Side-chain changes in a minibinder against Bacillus anthracis UPF0758 protein BAMEG_4721

Target, BAMEG_4721: MNGIRDVVKEEQPRERLLLEGAGSLSNRELLAVLLRTGSKEESVLKLSDKILHHFDGLRMLKDATLEELVSIHGVGVAKATQLIAAFELGRRMVRLEYQNRYSIRSPEDCATYMMEEMRFLQQEHFVCLYLNTKNQVIHRQTIFIGSLNSSIVHPREVFKEAFRRAAASIICLHNHPSGDPAPSREDIEVTKRLVECGRIIGIEVLDHIIIGDHKFVSLKEKGHI

Starting minibinder: MSLMERLGWGRNATERERELLERFLKLFRQIFAGDDLSEEERFEIAERNRPNFERGFENYKKR

Co-folded model of the target and the binder:
Amino acid sequence: MNGIRDVVKEEQPRERLLLEGAGSLSNRELLAVLLRTGSKEESVLKLSDKILHHFDGLRMLKDATLEELVSIHGVGVAKATQLIAAFELGRRMVRLEYQNRYSIRSPEDCATYMMEEMRFLQQEHFVCLYLNTKNQVIHRQTIFIGSLNSSIVHPREVFKEAFRRAAASIICLHNHPSGDPAPSREDIEVTKRLVECGRIIGIEVLDHIIIGDHKFVSLKEKGHI
Amino acid sequence: MSLMERLGWGRNATERERELLERFLKLFRQIFAGDDLSEEERFEIAERNRPNFERGFENYKKR
């Protein structure tokens, strides 16, 4: 035996991770490592089992709210926030991998990339995709949530992230919760201002894609920019 | 030493090229005006974006 049986039970998942790697651990063991300790009434492994049972496995757990987590006896704010942070990091890692592989060569490519994420949103989200010289997505940033107008979507917020990432170009998107992707006057005016700034800076704003319900409009294809 | 001097951009530039560079630097400063960045951090970010500015600058010269 390599020594795992000599450690305190609360530390056994951590020791297995060190000796055998994370891939050897079950879902409850991984949760136990994240939680570190149980409660006064139960071990961290039993607490992890309780959490998984409450959410019927990982599928529901990944979207658990703070309120839902703290409702579980033995899970306080500290443990709940640790889990929420871990799950958010996981989502970002998956999103980064997908973004690094996706090349955008047309308005349709961009809409395909974002449609399922954006068409269900209940408020308008203004999102920028930041691209490298090969038109691959290197970063995605939600700039604003709410009704668009030129006084709220500031070029500063759009281009600050572009500078930090050294992006070669930008594509803007937003959704219309109505499902109708027809552009408003404000959509066009905001886009024209961003295009002008991009021309001066040397970070081109290539298009603005408006996402509806399985439909989209490209402001560039419509001749607005 | 100014940010323009440190970057060495546009050393033999025409008056129009200098004007474009000055507009770029003005916008760059405005974009980060609310940030607590050191002068070294500003230089690093600007230098990182040199390829983008140079592409825009060359396209401007071709007009």

The site was built on two helical stretches of the target. One presented the aromatic F159 and F163 beside the basic R156, K160 and R164, and the other carried E196, R199, I200 and I201. Loop residues A166, A167, G202 and I203 lay alongside. Throughout, three-digit positions belong to the target and all others to the 63-residue binder.

The starting binder used mainly its second and third helices. F24, F28, I31, F32, I45 and N49 gathered around target F163, L27 rested on I201, and D35 formed salt bridges with K160 and R164. R48, N49 and N52 hydrogen-bonded to the target backbone.

Each mutant was made from, and compared with, the best design so far, called the template. All structures and binding effects here were computed, and experiments would be needed to confirm them.

1. R23L+N49A+E54D left the binder, by prediction, about as potent as the template. In helix 3, A49 still touched target F163 but could not hydrogen-bond to its backbone as asparagine had, and the bond from R48 to R164 also disappeared. In helix 2, L23 gained a nonpolar contact with I200, which may have offset these losses. Position 54 made no lasting contact in either form. The template was kept.

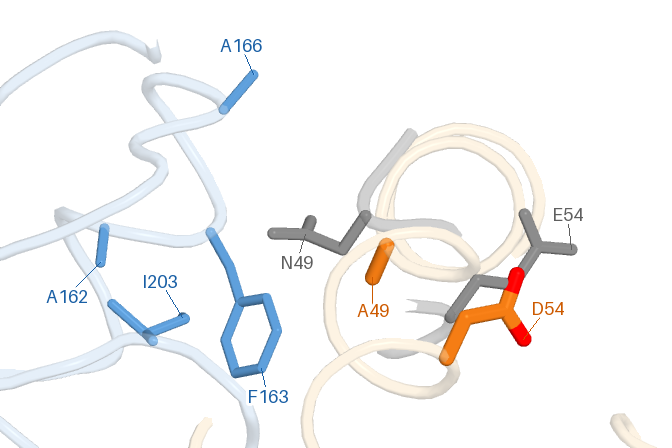
N49A and E54D with target A162, F163, A166 and I203, with old side chains in gray, new ones in orange and target residues in blue. Dashes in these pictures mark polar contacts in a single prediction; a bond that most other predictions lack is treated as absent in the text.

2. Predicted affinity for the F32D+D35Q mutant went down. F32, in helix 2, had lain against target K160, F163 and R164, while loop residue D35 had paired with both positive charges. The mutant could not be placed reliably on the target. Losing a hydrophobic ring, the salt bridges or both could have been responsible.

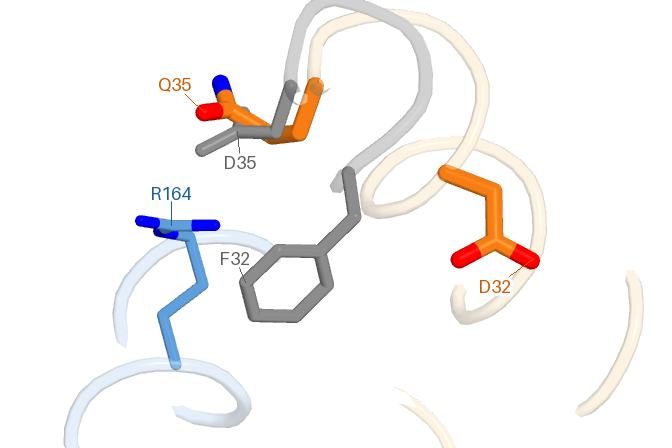
F32D and D35Q with target R164, the old binder superimposed on the new pose.

3. D35S+R48W+N49M was evaluated next, and the result was a far looser predicted binder than the template. No dependable binding mode emerged. The changes removed the charge of D35 and the side chains that had bonded to the backbone of target R164 and F163, while adding bulk to helix 3. Their separate costs could not be read from this mutant.

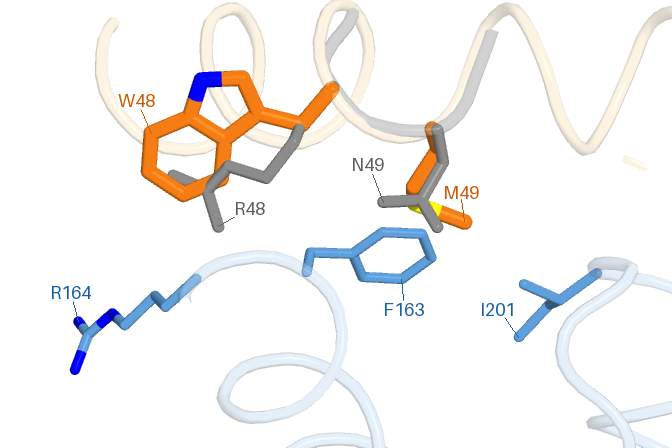
R48W and N49M with target F163, R164 and I201, the old binder overlaid on the new pose.

4. N49M alone was likely a setback for modelled binding, and it left the binder's position uncertain. Methionine could not reproduce the hydrogen bond from asparagine to the backbone of target F163. Alanine had also lacked that bond in mutant 1 without a net penalty, so the longer side chain may have been part of the problem.

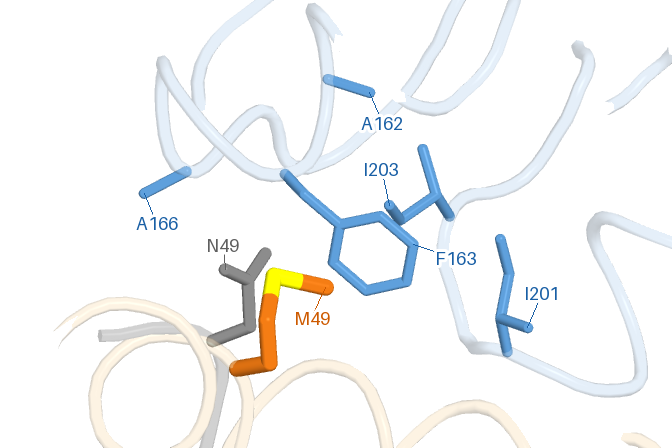
N49M with target A162, F163, A166, I201 and I203.

5. In predicted binding, the Q30K+N49M mutant was impaired, again without a well-defined complex. Q30 had bonded to target R156 through its backbone, which lysine could in principle also do, though with a positive charge near an arginine. Q30K evidently did not rescue N49M.

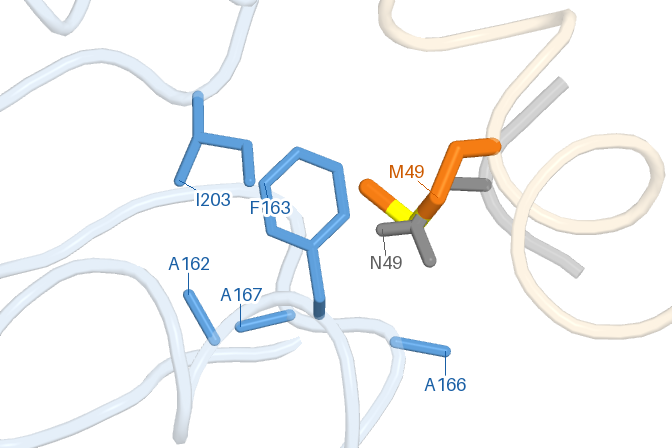
N49M with target A162, F163, A166, A167 and I203.

6. The computed outcome of N49F for engagement of the target was a loss. A second ring beside target F163 might have seemed attractive, but no trustworthy pose resulted. As with methionine, a large nonpolar group probably fitted poorly where a small amide had approached the backbone.

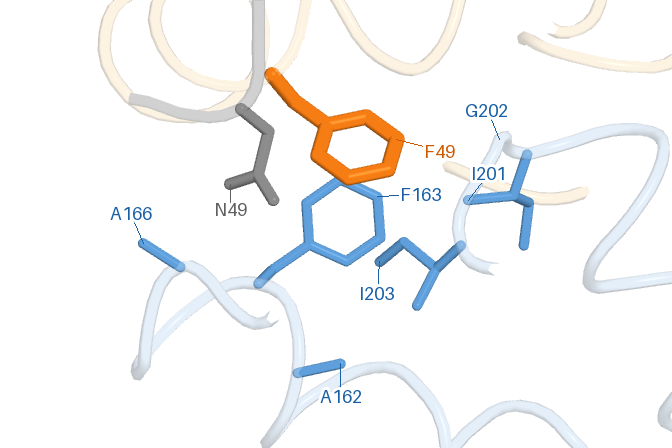
N49F with target A162, F163, A166, I201, G202 and I203.

7. L27V+F32M was predicted to render the binder far more potent than the template. Both changes lay in helix 2. V27 only grazed target I201, where leucine had packed, and M32 kept K160 and F163 but gave up R164. These reduced contacts did not explain the gain. A shorter side chain and a more flexible one may have let the helix seat better, but neither was tested alone. This mutant became the template.

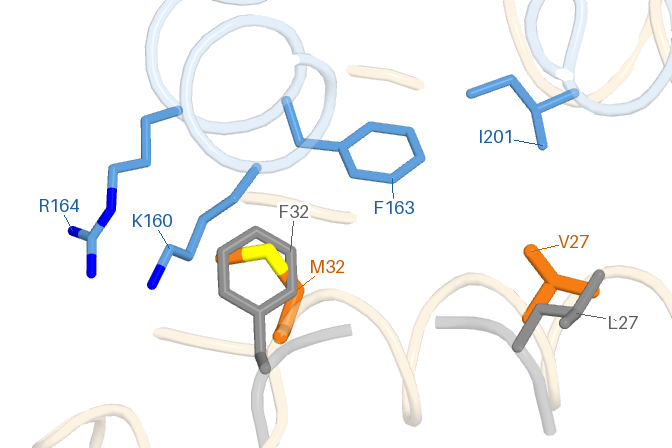
L27V and F32M with target K160, F163, R164 and I201, the old binder superimposed on the new pose.

8. Predicted affinity for the F28L mutant fell sharply. The ring of F28 had reached from helix 2 to target F163, whereas leucine made no steady contact. M32 and I45 also lost F163, and new contacts, including V27 on that ring, did not compensate. F28 therefore seemed to organize the whole cluster around F163.

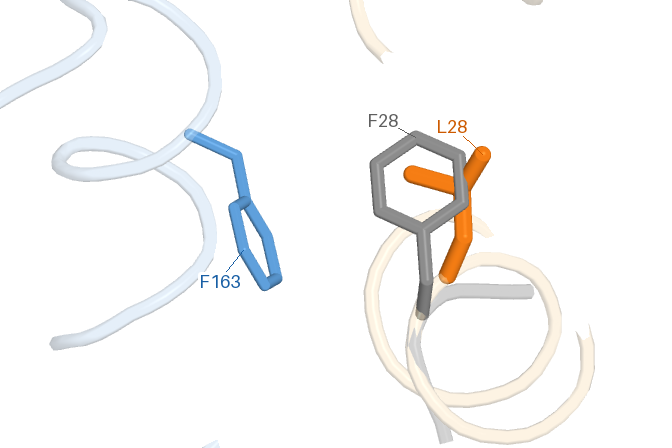
F28L with target F163.

9. With I31W+I45V, the modelled binder was looser than the template. In helix 2, tryptophan kept target F159 and F163 and packed against P155 and R156, but lost K160 and the backbone hydrogen bond to R156. In helix 3, the shorter V45 only brushed F163. D35 lost both salt bridges, although D36 gained one with R164. Extra bulk at 31, reduced reach at 45 or both may have been at fault.

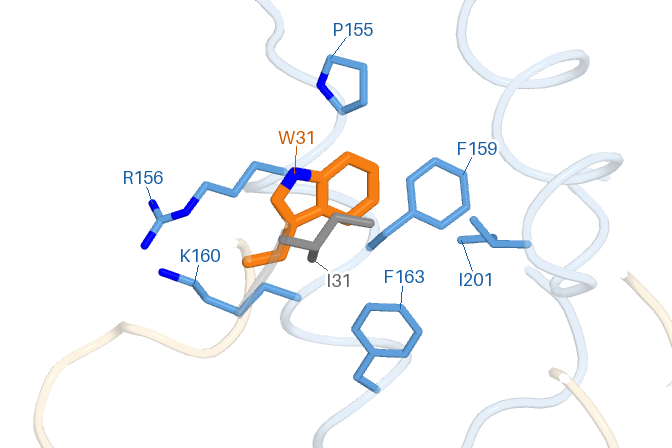
I31W with target P155, R156, F159, K160, F163 and I201.

10. I31E+A33E+N49W was likely a major setback, by computed affinity, and gave no reliable complex. Glutamate replaced both an isoleucine that had lain against target F159, K160 and F163 and a loop alanine whose backbone had bonded to R156. Any attraction to these basic residues was presumably outweighed by lost hydrophobic packing, another large residue at 49, or both.

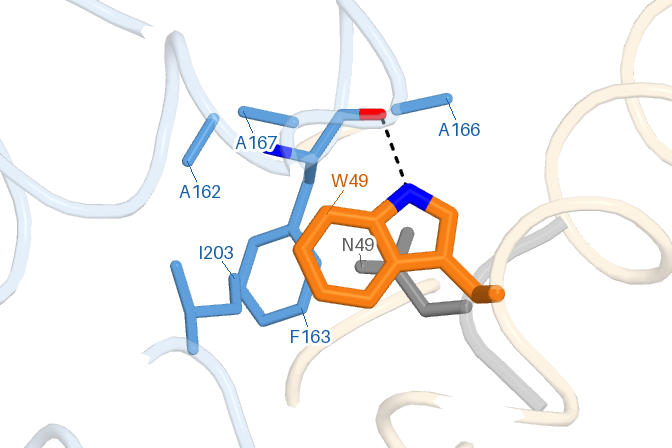
N49W with target A162, F163, A166, A167 and I203.

11. Binding-wise, the F24V mutant was predicted to be improved. In the template, F24 of helix 2 only skimmed target I200, and valine did the same. The gains appeared in helix 3, where R55 settled against G202 and N59 against R199. Removing an underused ring may have let that helix approach more closely. F24V was carried forward.

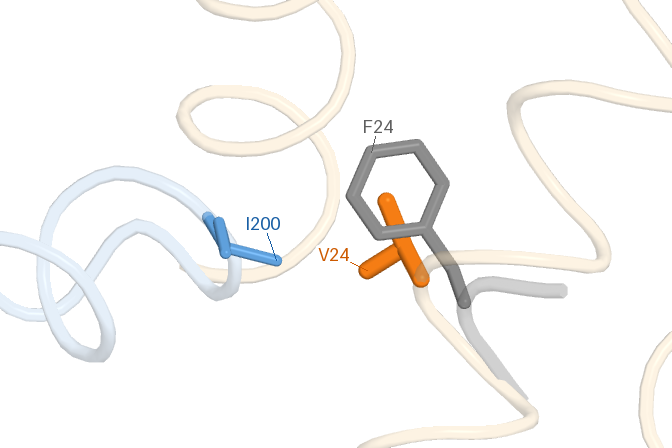
F24V with target I200.

12. The predicted outcome of M32F+R55E+G56L was a large loss of binding, with no settled pose. M32F restored the ring removed in mutant 7. R55E replaced a hydrogen-bond donor to the backbone of target G202 with an acid. G56L added a side chain where helix 3 ran close to target residues R199 through G202, possibly causing crowding. Any of the three could have contributed.

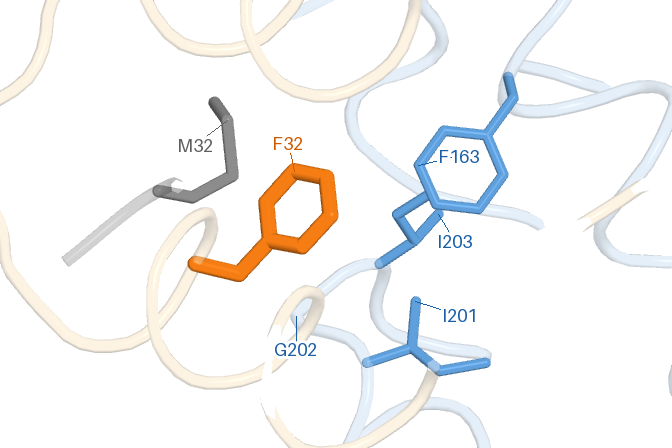
M32F with target F163, I201, G202 and I203, the old binder overlaid on the new pose.

13. I31V+A33G+R55S was expected from the modelling to make the binder less potent than the template. V31 kept most of the isoleucine's contacts but no longer packed against target R156, to which G33 made a backbone hydrogen bond. S55 lost the bond to G202 and scarcely reached it. The shortening at 31 or 55, or a more flexible loop, probably outweighed new contacts from N52 and Y60.

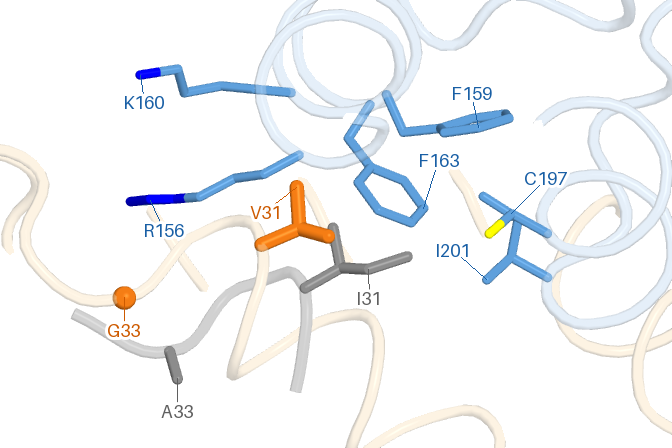
I31V and A33G with target R156, F159, K160, F163, C197 and I201.

14. Predicted affinity for the Q30E+F53L+Y60L mutant went up. In helix 3, L60 packed on target I200 where tyrosine had made no stable contact, and L53 preserved the contact with F163. V27 also gained I200, while D35 lost its salt bridge to K160. E30, like glutamine, barely met R156, although its charge suited that region. Better coverage of I200 was a plausible cause, and all three changes entered the template.

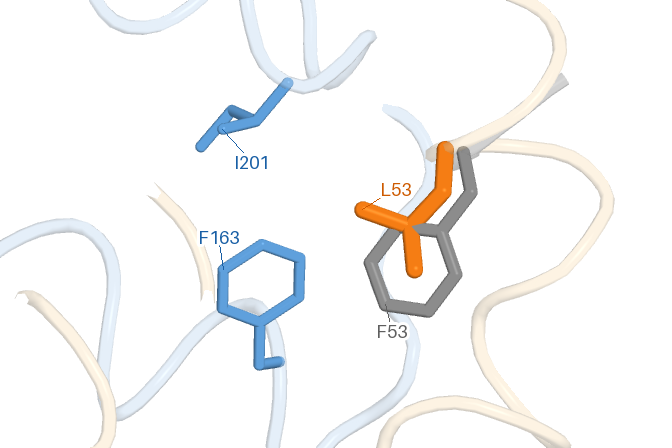
F53L with target F163 and I201.

15. When N49L was evaluated, it gave a far looser predicted binder than the template. Leucine still touched target F163 but lost the backbone hydrogen bond and the contact with A166. The bond from N52 to A167 also went, as did the packing of M32 on K160 and I45 on F163. New salt bridges from D35 to R156 and K160 did not make up for this, suggesting that close fit mattered more than charge pairing.

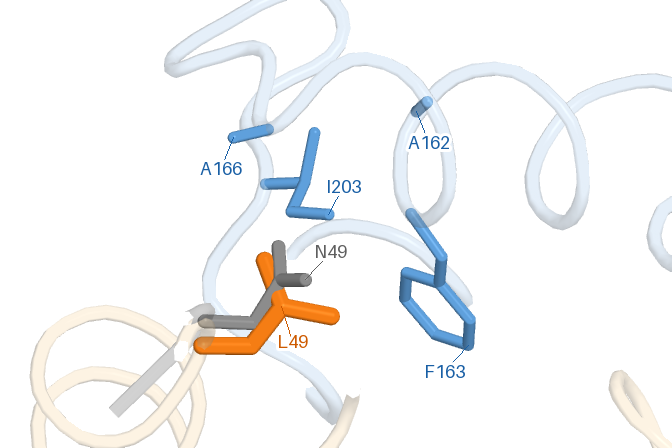
N49L with target A162, F163, A166 and I203.

The best design was mutant 14, which carried F24V+L27V+Q30E+F32M+F53L+Y60L and was predicted to bind far better than the start.

Its sequence: MSLMERLGWGRNATERERELLERVLKVFREIMAGDDLSEEERFEIAERNRPNLERGFENLKKR

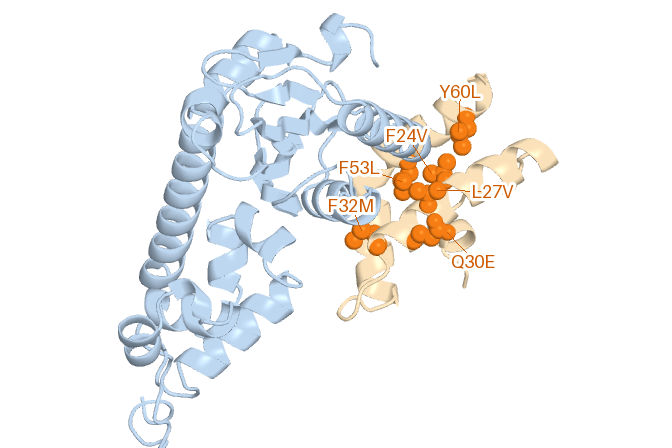
The final complex, with the target in pale blue, the binder in pale orange and side chains that differ from the start as orange spheres.

The predictions favored a hydrophobic cluster around target F163, with an aromatic ring at binder position 28 and medium-sized nonpolar side chains at 31, 32, 45 and 53. They favored compact residues at 24 and 27, with V27 and L60 covering target I200. Along helix 3, the preferred design used N49, N52, R55 and N59 to hydrogen-bond to the target backbone at F163, A167, G202 and R199, and R63 to pair with E196.

The clearest things to avoid were leucine in place of F28 and larger nonpolar residues in place of N49. Evidence from combined changes also argued against charge at 31 or 32, resizing I31, shortening I45, replacing R55 and adding bulk at G56. Additional salt bridges did not restore predicted binding once the central packing and backbone hydrogen bonds were disturbed.